# Fitting a minibinder to a DinB family protein

How can one small protein complement a surface that mixes aromatic rings, clustered histidines and charges of both signs? Burying the rings can pay, but burying a polar group without a partner costs energy. That is the problem this site on a Flavobacteriaceae DinB family protein poses for a 76-residue minibinder.

Target sequence: MFTTDLNDSEYNPYYESFVRRINEKVSLVDALIAGKQEVASFFNTIPENKLDFRYEVGKWTPKEVLMHVIDTERIFSYRALRFARKDKVDLLGFDQDNFIPPSNADQRTMDSLVKEYQAVRSATIALFENFDDTMLKEVGMGSGSPMSVRAIGFITLGHEKHHVSLIEDRYL

Starting binder: GLTPEDQALLEAYRQMPPDVRQGVKAAAAKAGPDDGSGHEKQTQAAQITKNLLEENDIKLTDKQILELVRVLKRLQ

Modelled complex:
Amino acid sequence: MFTTDLNDSEYNPYYESFVRRINEKVSLVDALIAGKQEVASFFNTIPENKLDFRYEVGKWTPKEVLMHVIDTERIFSYRALRFARKDKVDLLGFDQDNFIPPSNADQRTMDSLVKEYQAVRSATIALFENFDDTMLKEVGMGSGSPMSVRAIGFITLGHEKHHVSLIEDRYL
Amino acid sequence: GLTPEDQALLEAYRQMPPDVRQGVKAAAAKAGPDDGSGHEKQTQAAQITKNLLEENDIKLTDKQILELVRVLKRLQ
Repeated sequence: MFTTDLNDSEYNPYYESFVRRINEKVSLVDALIAGKQEVASFFNTIPENKLDFRYEVGKWTPKEVLMHVIDTERIFSYRALRFARKDKVDLLGFDQDNFIPPSNADQRTMDSLVKEYQAVRSATIALFENFDDTMLKEVGMGSGSPMSVRAIGFITLGHEKHHVSLIEDRYL
Repeated sequence: GLTPEDQALLEAYRQMPPDVRQGVKAAAAKAGPDDGSGHEKQTQAAQITKNLLEENDIKLTDKQILELVRVLKRLQ
């Protein structure tokens, strides 16, 4: 499955910018595998003196950004699982701003966060590797919007690429 | 700043029936941050707006609906 296989009906238009970050010539599973190391390497290169930096009042630190990326992948993988099993219930959204303060991300080491990122990505890879084409095309409802299983995978990838780009542009 | 497209969307919004405008404004007020951290609230606001416009036979594309929500949120 490639991003060029997606129909506009498979995801909220908000996610178009995330989907467009993914190389059209790389399959979903290959992109998930590549991201495991690429994103981990990126966060490991952030200088120690930037790990507590906020580019504006109220914005996240790089550790909090990575925690948000991890949280989003877990929740999206849960949706992918349920939709692949044809669960027709509209799955509740989550409040990203309310997830981060109680996470205590700033009290963790970057090494600990990167290890968690890679563990979560390994679970996502295992899940998506075993979806057939019918499962990948299943469309469910998440936070009031349609999402296909394959769109969730590409959005997960595009979302982390967005946040890597944000850190490069605003923190470094 | 407001692009020409944003100004056209605001004009379309001003032409809506008052009860539809109030519903669209209320949905946009609940949208999340537009920095990638608020995607759940942003997508929900866009979908509520889409449903409301369809119920009232007002035709905007999905991309126009998303941009209208973003513009109205910025003007809050």

All structures and outcomes here are computed, not measured. Each mutant is built from the best design so far, the incumbent, and compared with it. Mutations always refer to the binder.

## D34L/Q47R

What do a loop leucine and a helix 3 arginine do together?

Prediction: The mutant scores below the starting design, which remains the incumbent. Binder D34 originally grazes target Y14, while Q47 rests against target G144. The pair removes a negative charge and adds a long, positive side chain. The model cannot place the mutant reliably, so the cause stays open.

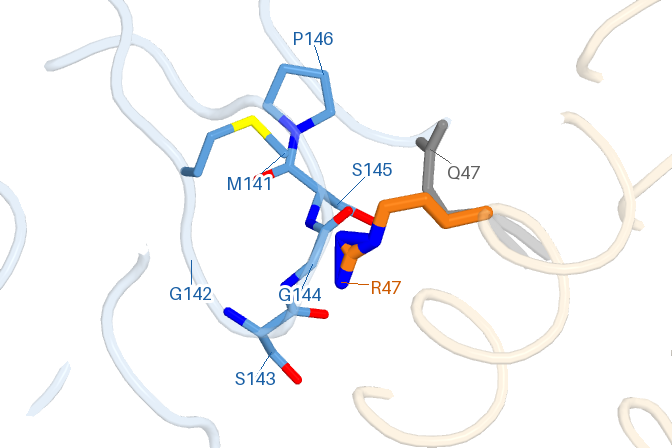
Q47R overlaid on the earlier pose near target S143, G144 and S145, with the old side chain gray, the new one orange and target residues blue. In every panel, a dashed line is a polar contact in that particular model; only those that persist from model to model count as bonds in the text.

## S37L/K41R

How does the binder take leucine at 37 and arginine at 41?

Prediction: It becomes less likely to bind, by the model, and neither mutation is kept. The binder's loop residue S37 lies against target W60, and K41 on helix 3 forms a salt bridge with target D95. Leucine could suit a tryptophan and arginine preserves the charge, yet no dependable pose emerges. Their shapes may fit poorly.

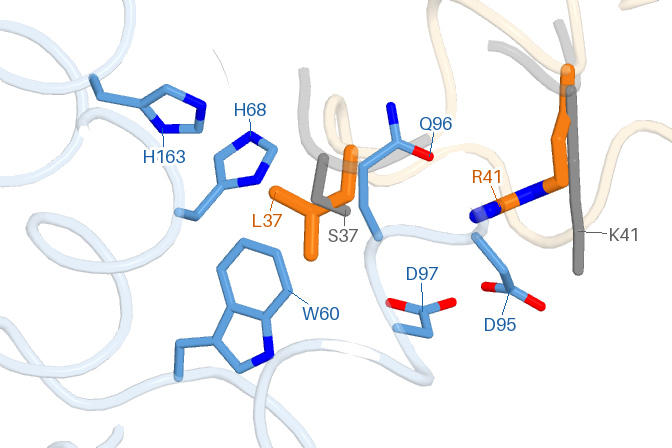
S37L/K41R overlaid on the earlier pose, with target W60, D95 and D97.

## E40F/Q47V

What if two polar residues on helix 3 turn hydrophobic?

Prediction: This pair comes out behind and is dropped. Binder E40 makes a salt bridge with target R79 and a hydrogen bond to target Y15, and phenylalanine can supply neither. Valine also shortens the side chain beside target G144. The lost polar bonds are a plausible cause, though the mutant's placement is uncertain.

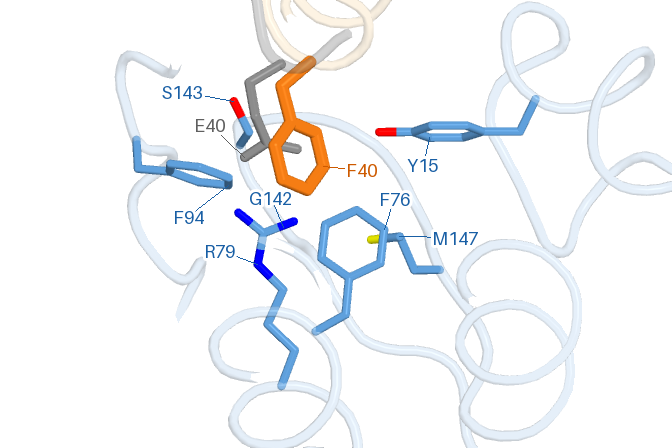
E40F overlaid on the earlier pose among target Y15, R79 and F94.

## G36S/K41V/R70E

What follows from changing the loop, helix 3 and helix 4 at once?

Prediction: The trio is predicted to diminish binding, so the starting design stays. Binder G36 skims target H68, H159, H162 and H163, where even serine might be crowded. K41V removes the charge paired with target D95, and R70E reverses one at the edge of target Y14. Without a trustworthy pose, these possibilities cannot be separated.

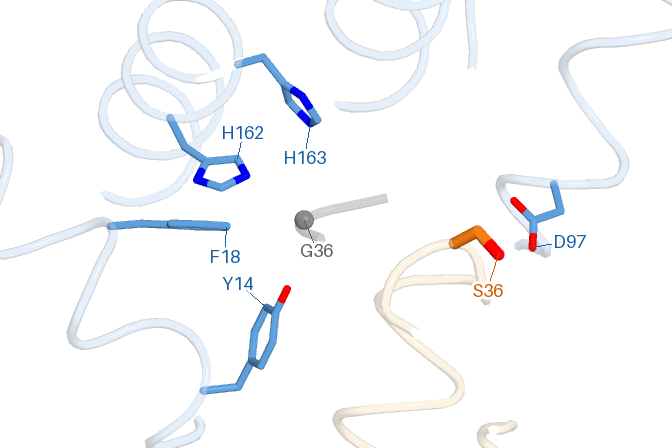
G36S overlaid on the earlier pose near target F18, H162 and H163.

## V24L/Q42W

How do larger side chains fare on helices 2 and 3?

Prediction: The mutant scores above the starting design and becomes the incumbent. Binder position 42 lies against target Y14 before and after, but tryptophan offers that ring a broader surface than glutamine does. This may explain the gain. Position 24 makes no lasting target contact in either form, although leucine could help the binder's own packing.

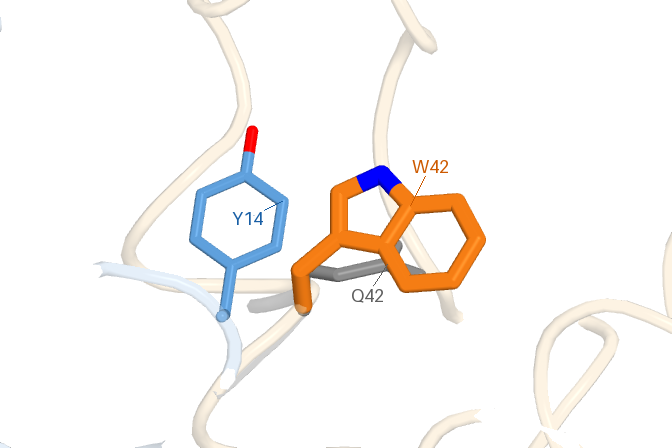
Q42W beside target Y14.

## H39M

What happens when methionine replaces histidine on helix 3?

Prediction: The two designs come out about level, and H39 stays. That binder histidine sits among target Y14, Y15, F76, F94, Q96 and H159, hydrogen bonding to Y15 and Q96. Methionine gives up those bonds and the F94 contact but reaches target F18. Binder E40 and Q47 also lose some packing. The new hydrophobic contact may roughly offset the losses.

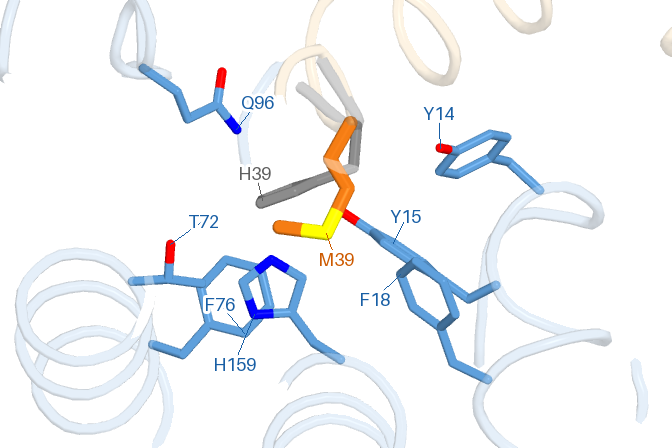
H39M among target Y14, Y15, F18, F76 and H159.

## E40M/Q44Y

Where do methionine at 40 and tyrosine at 44 leave helix 3?

Prediction: The mutant falls far behind the incumbent and is set aside. Binder E40 bonds with target R79, Y15 and the backbone of F94, while Q44 hydrogen bonds to target S143. Methionine has similar reach to glutamate but no charge, and tyrosine is much bulkier than glutamine. Both could disrupt this polar network, though the model settles on no clear arrangement.

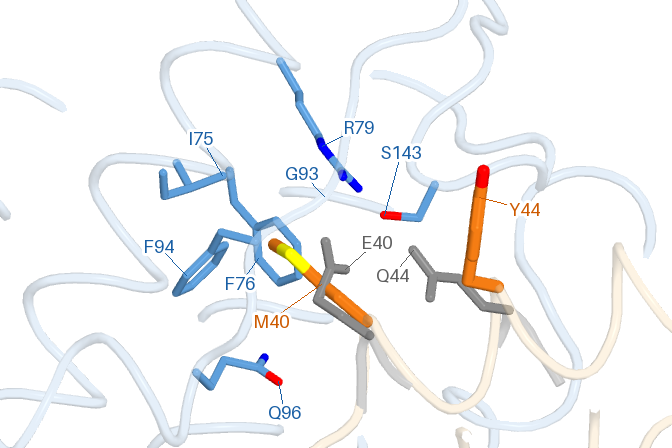
E40M/Q44Y near target R79, F94 and S143.

## E40R/W42Y/L66E

What comes of two charge changes and an aromatic swap?

Prediction: Binding is predicted to diminish sharply, and the incumbent stands. E40R would put a positive charge near target R79. W42Y shrinks the ring against target Y14, while L66E brings an acid to helix 4, where leucine covers target P13 and Y14. Repulsion and lost hydrophobic packing are both plausible, but there is no reliable pose to check.

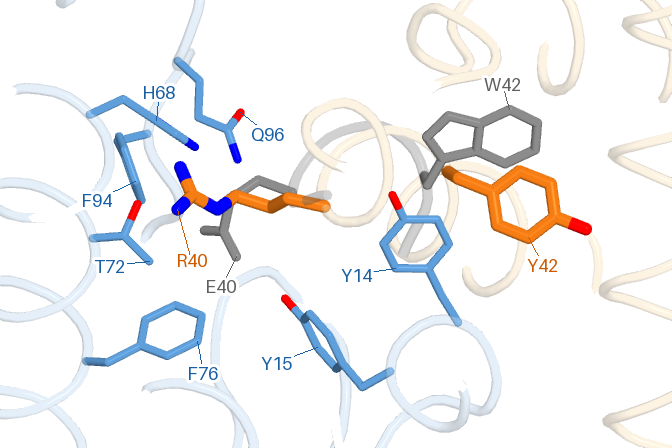
E40R/W42Y overlaid on the earlier pose, with target Y14, Y15 and F94.

## A46V

What difference do two extra carbons make on helix 3?

Prediction: A46V comes out far ahead, giving a new incumbent. The binder's alanine only brushes target N12, whereas valine fits against both N12 and P13, apparently filling spare room. Binder Q47 also shifts from target G144 to a hydrogen bond with S145, although binder D62 now sits near the like-charged target D8. With only one mutation, the net gain belongs to valine.

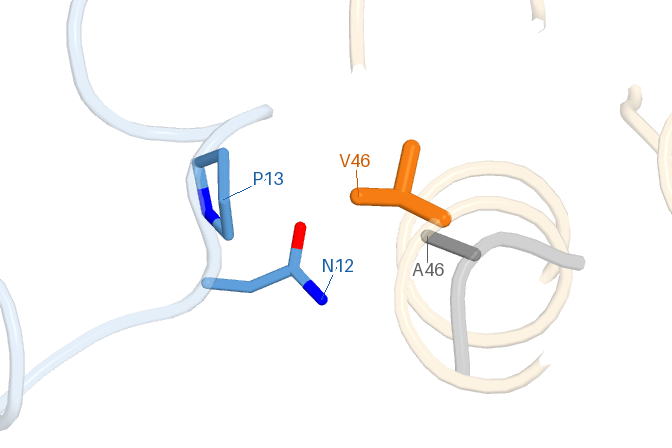
A46V beside target N12 and P13.

## G38A/Q44E/R70Q

How does the binder respond to an added methyl group and a more negative charge?

Prediction: It is much less likely to bind, by the model, and all three mutations are discarded. The binder's loop residue G38 lightly touches target Q96, as R70 does target Y14. Q44 hydrogen bonds to target S143, and glutamate, unlike glutamine, cannot normally donate such a bond. The mutant lacks a convincing pose, leaving no single culprit.

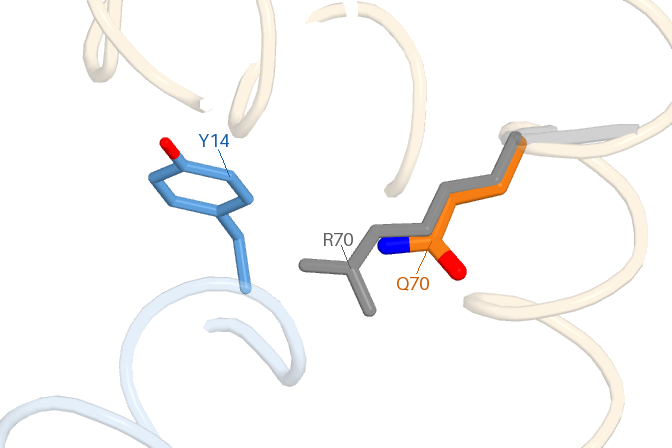
R70Q overlaid on the earlier pose beside target Y14.

## G38S/E40D

What about a serine in the loop and a shorter acid on helix 3?

Prediction: The pair is predicted to boost binding and joins the incumbent. Binder S38 gains a hydrogen bond to target D97. D40 retains the bonds to target R79 and the F94 backbone, trades a hydrogen bond with Y15 for one with Q96, and nestles against G93 and S143. Binder H39 also loses its bond to target Y15. Adding a polar partner while preserving the salt bridge may be what helps, but neither mutation is tested alone.

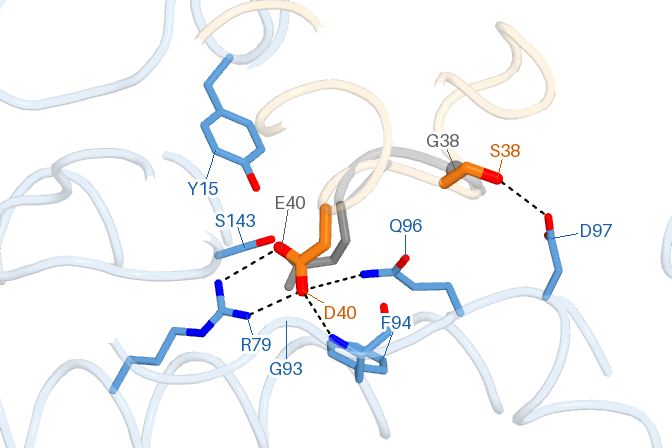
G38S/E40D with target R79, F94, Q96 and D97.

## L66I/R70S

How does helix 4 respond to isoleucine and serine?

Prediction: This mutant scores far below the incumbent and goes no further. Binder L66 leans on target Y14, which R70 just reaches. Isoleucine branches closer to the backbone than leucine, and serine is much shorter than arginine, so both could loosen the fit. That remains conjecture, since the model finds no firm placement.

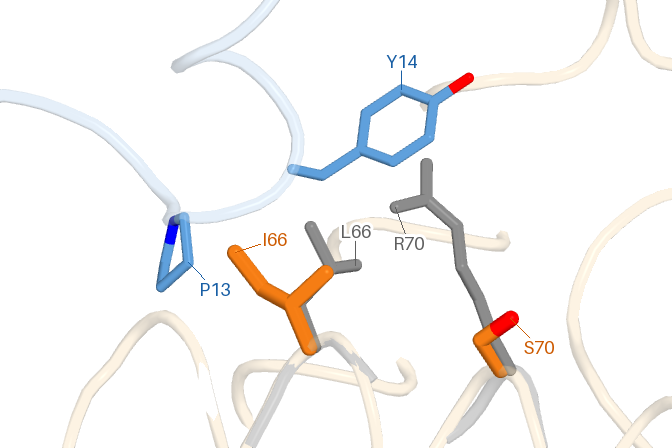
L66I/R70S overlaid on the earlier pose near target P13 and Y14.

## H39M/N51D/N56H

What does methionine at 39 do alongside two other helix 3 mutations?

Prediction: The combination comes out ahead, and all three carry forward. Binder H39, by now hydrogen bonded to target T72 and Q96, gives way to a methionine among target Y14, Y15, F18, F76 and H159. The binder's G36 backbone gains a hydrogen bond to target H68. Positions 51 and 56 have no persistent target contacts before or after. Since H39M alone was neutral earlier, the gain could reflect its changed surroundings or indirect effects of its companions.

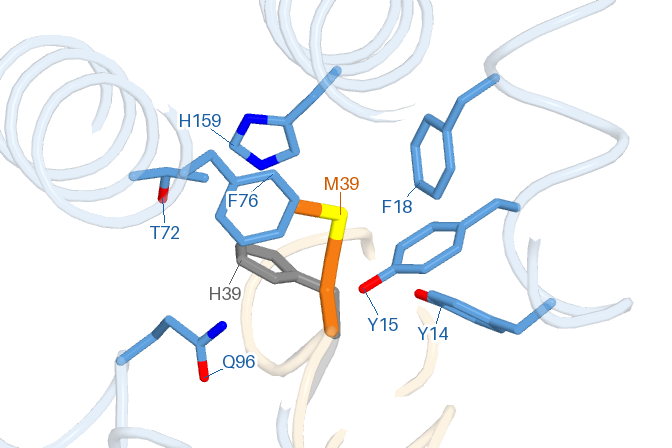
H39M with target Y15, F18, T72, F76 and Q96.

## T43D/Q47N/K50R

What results from three polar substitutions along helix 3?

Prediction: The mutant scores below the incumbent and is not retained. Binder D43 adds hydrogen bonds to target N12, Y15 and S145 but loses threonine's packing against Y14. N47 keeps the bond to target S145 and adds others to N12 and the S143 and G144 backbone. R50, previously out of contact as lysine, grazes target N12 and P13. The extra bonds may not repay the cost of stripping water from an aspartate.

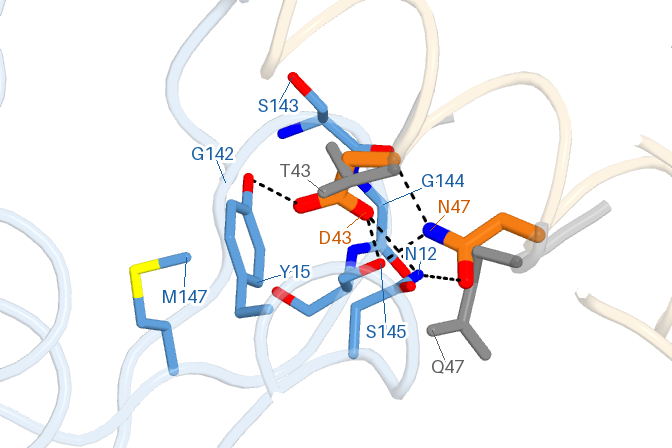
T43D/Q47N near target N12, Y15, S143 and S145.

## D62L/L66F

What if helix 4 presents more hydrophobic surface?

Prediction: The mutant is far less likely to bind, by the model, so the incumbent holds. Binder L62 keeps aspartate's contact with target P13 and removes the like-charge pairing with target D8. F66 touches both P13 and Y14 on the target, where leucine touches only Y14. These changes look favorable, and the contacts do not explain the drop.

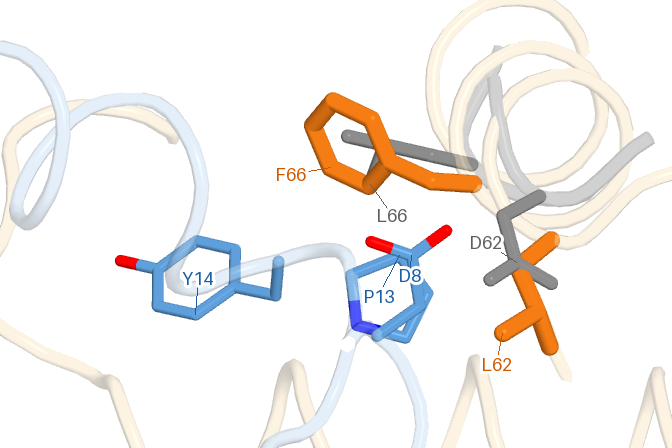
D62L/L66F beside target D8, P13 and Y14.

## L66F

How does phenylalanine at 66 fare alone?

Prediction: It comes out behind, and leucine stays. Both binder side chains meet target Y14, so the rigid ring gains no new partner and may simply fit less well. The loss is smaller than with D62L included, suggesting that replacing D62 adds its own cost in that pair.

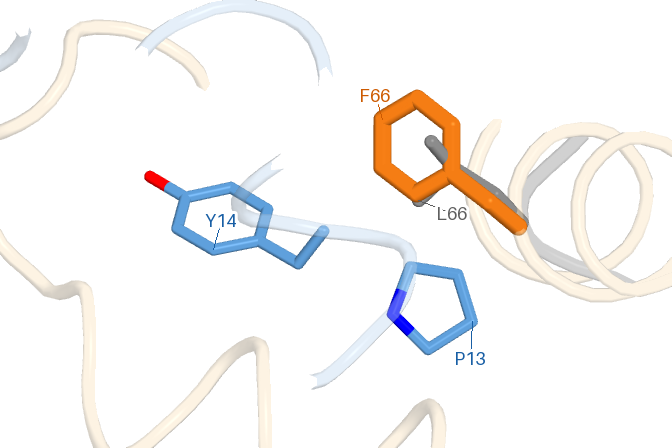
L66F near target P13 and Y14.

## D35G/M39R

What happens with glycine in the loop and arginine on helix 3?

Prediction: The pair is predicted to diminish binding greatly and is left behind. Binder D35 forms a salt bridge with target K59, which glycine cannot do, and a backbone hydrogen bond to target H162. M39R would push a charge into the aromatic pocket around target F18 and F76. Either could be costly, but the mutant's pose is too uncertain to tell.

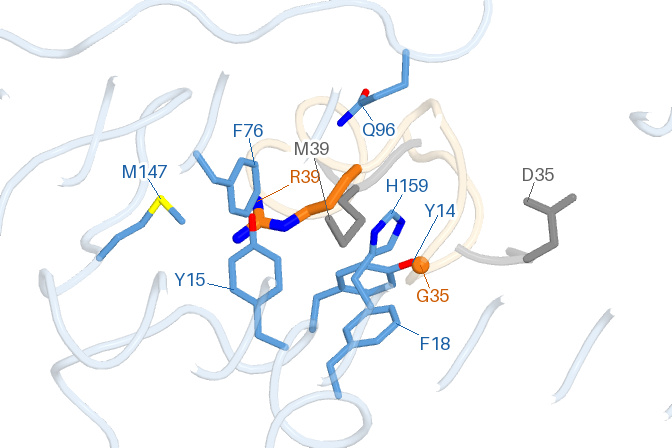
D35G/M39R overlaid on the earlier pose, with target Y15, F18, F76 and H159.

## The resulting design

The best design carries V24L/G38S/H39M/E40D/Q42W/A46V/N51D/N56H. It scores far above the start, with a confidently predicted interface.

Final binder: GLTPEDQALLEAYRQMPPDVRQGLKAAAAKAGPDDGSSMDKWTQAVQITKDLLEEHDIKLTDKQILELVRVLKRLQ

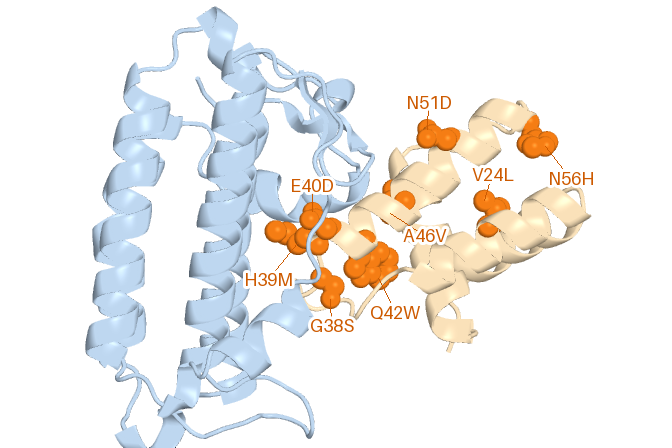
The final complex, with the target pale blue, the binder pale orange and side chains that differ from the start as orange spheres.

## What this target wants

The predictions favor close nonpolar packing around target N12, P13 and Y14. Valine at binder position 46 has the clearest support, and leucine is preferred to phenylalanine at 66. Tryptophan at 42 and threonine at 43 complete the cover of Y14. The neighboring aromatic pocket accepts methionine or histidine at binder position 39.

Around this patch, the favored design pairs charges: binder D35 with target K59, D40 with target R79, and K41 with target D95. Binder G36 offers its backbone to the target's histidines, S37 and S38 hydrogen bond to target D97, and Q47 to target S145.

The predictions argue against losing the acid at binder position 40, putting charges at 39, 43 or 66, or replacing D62 just to relieve an apparent repulsion. These warnings come from combined mutations, so each is tentative. Extra hydrogen bonds or hydrophobic surface do not, by themselves, ensure better predicted binding.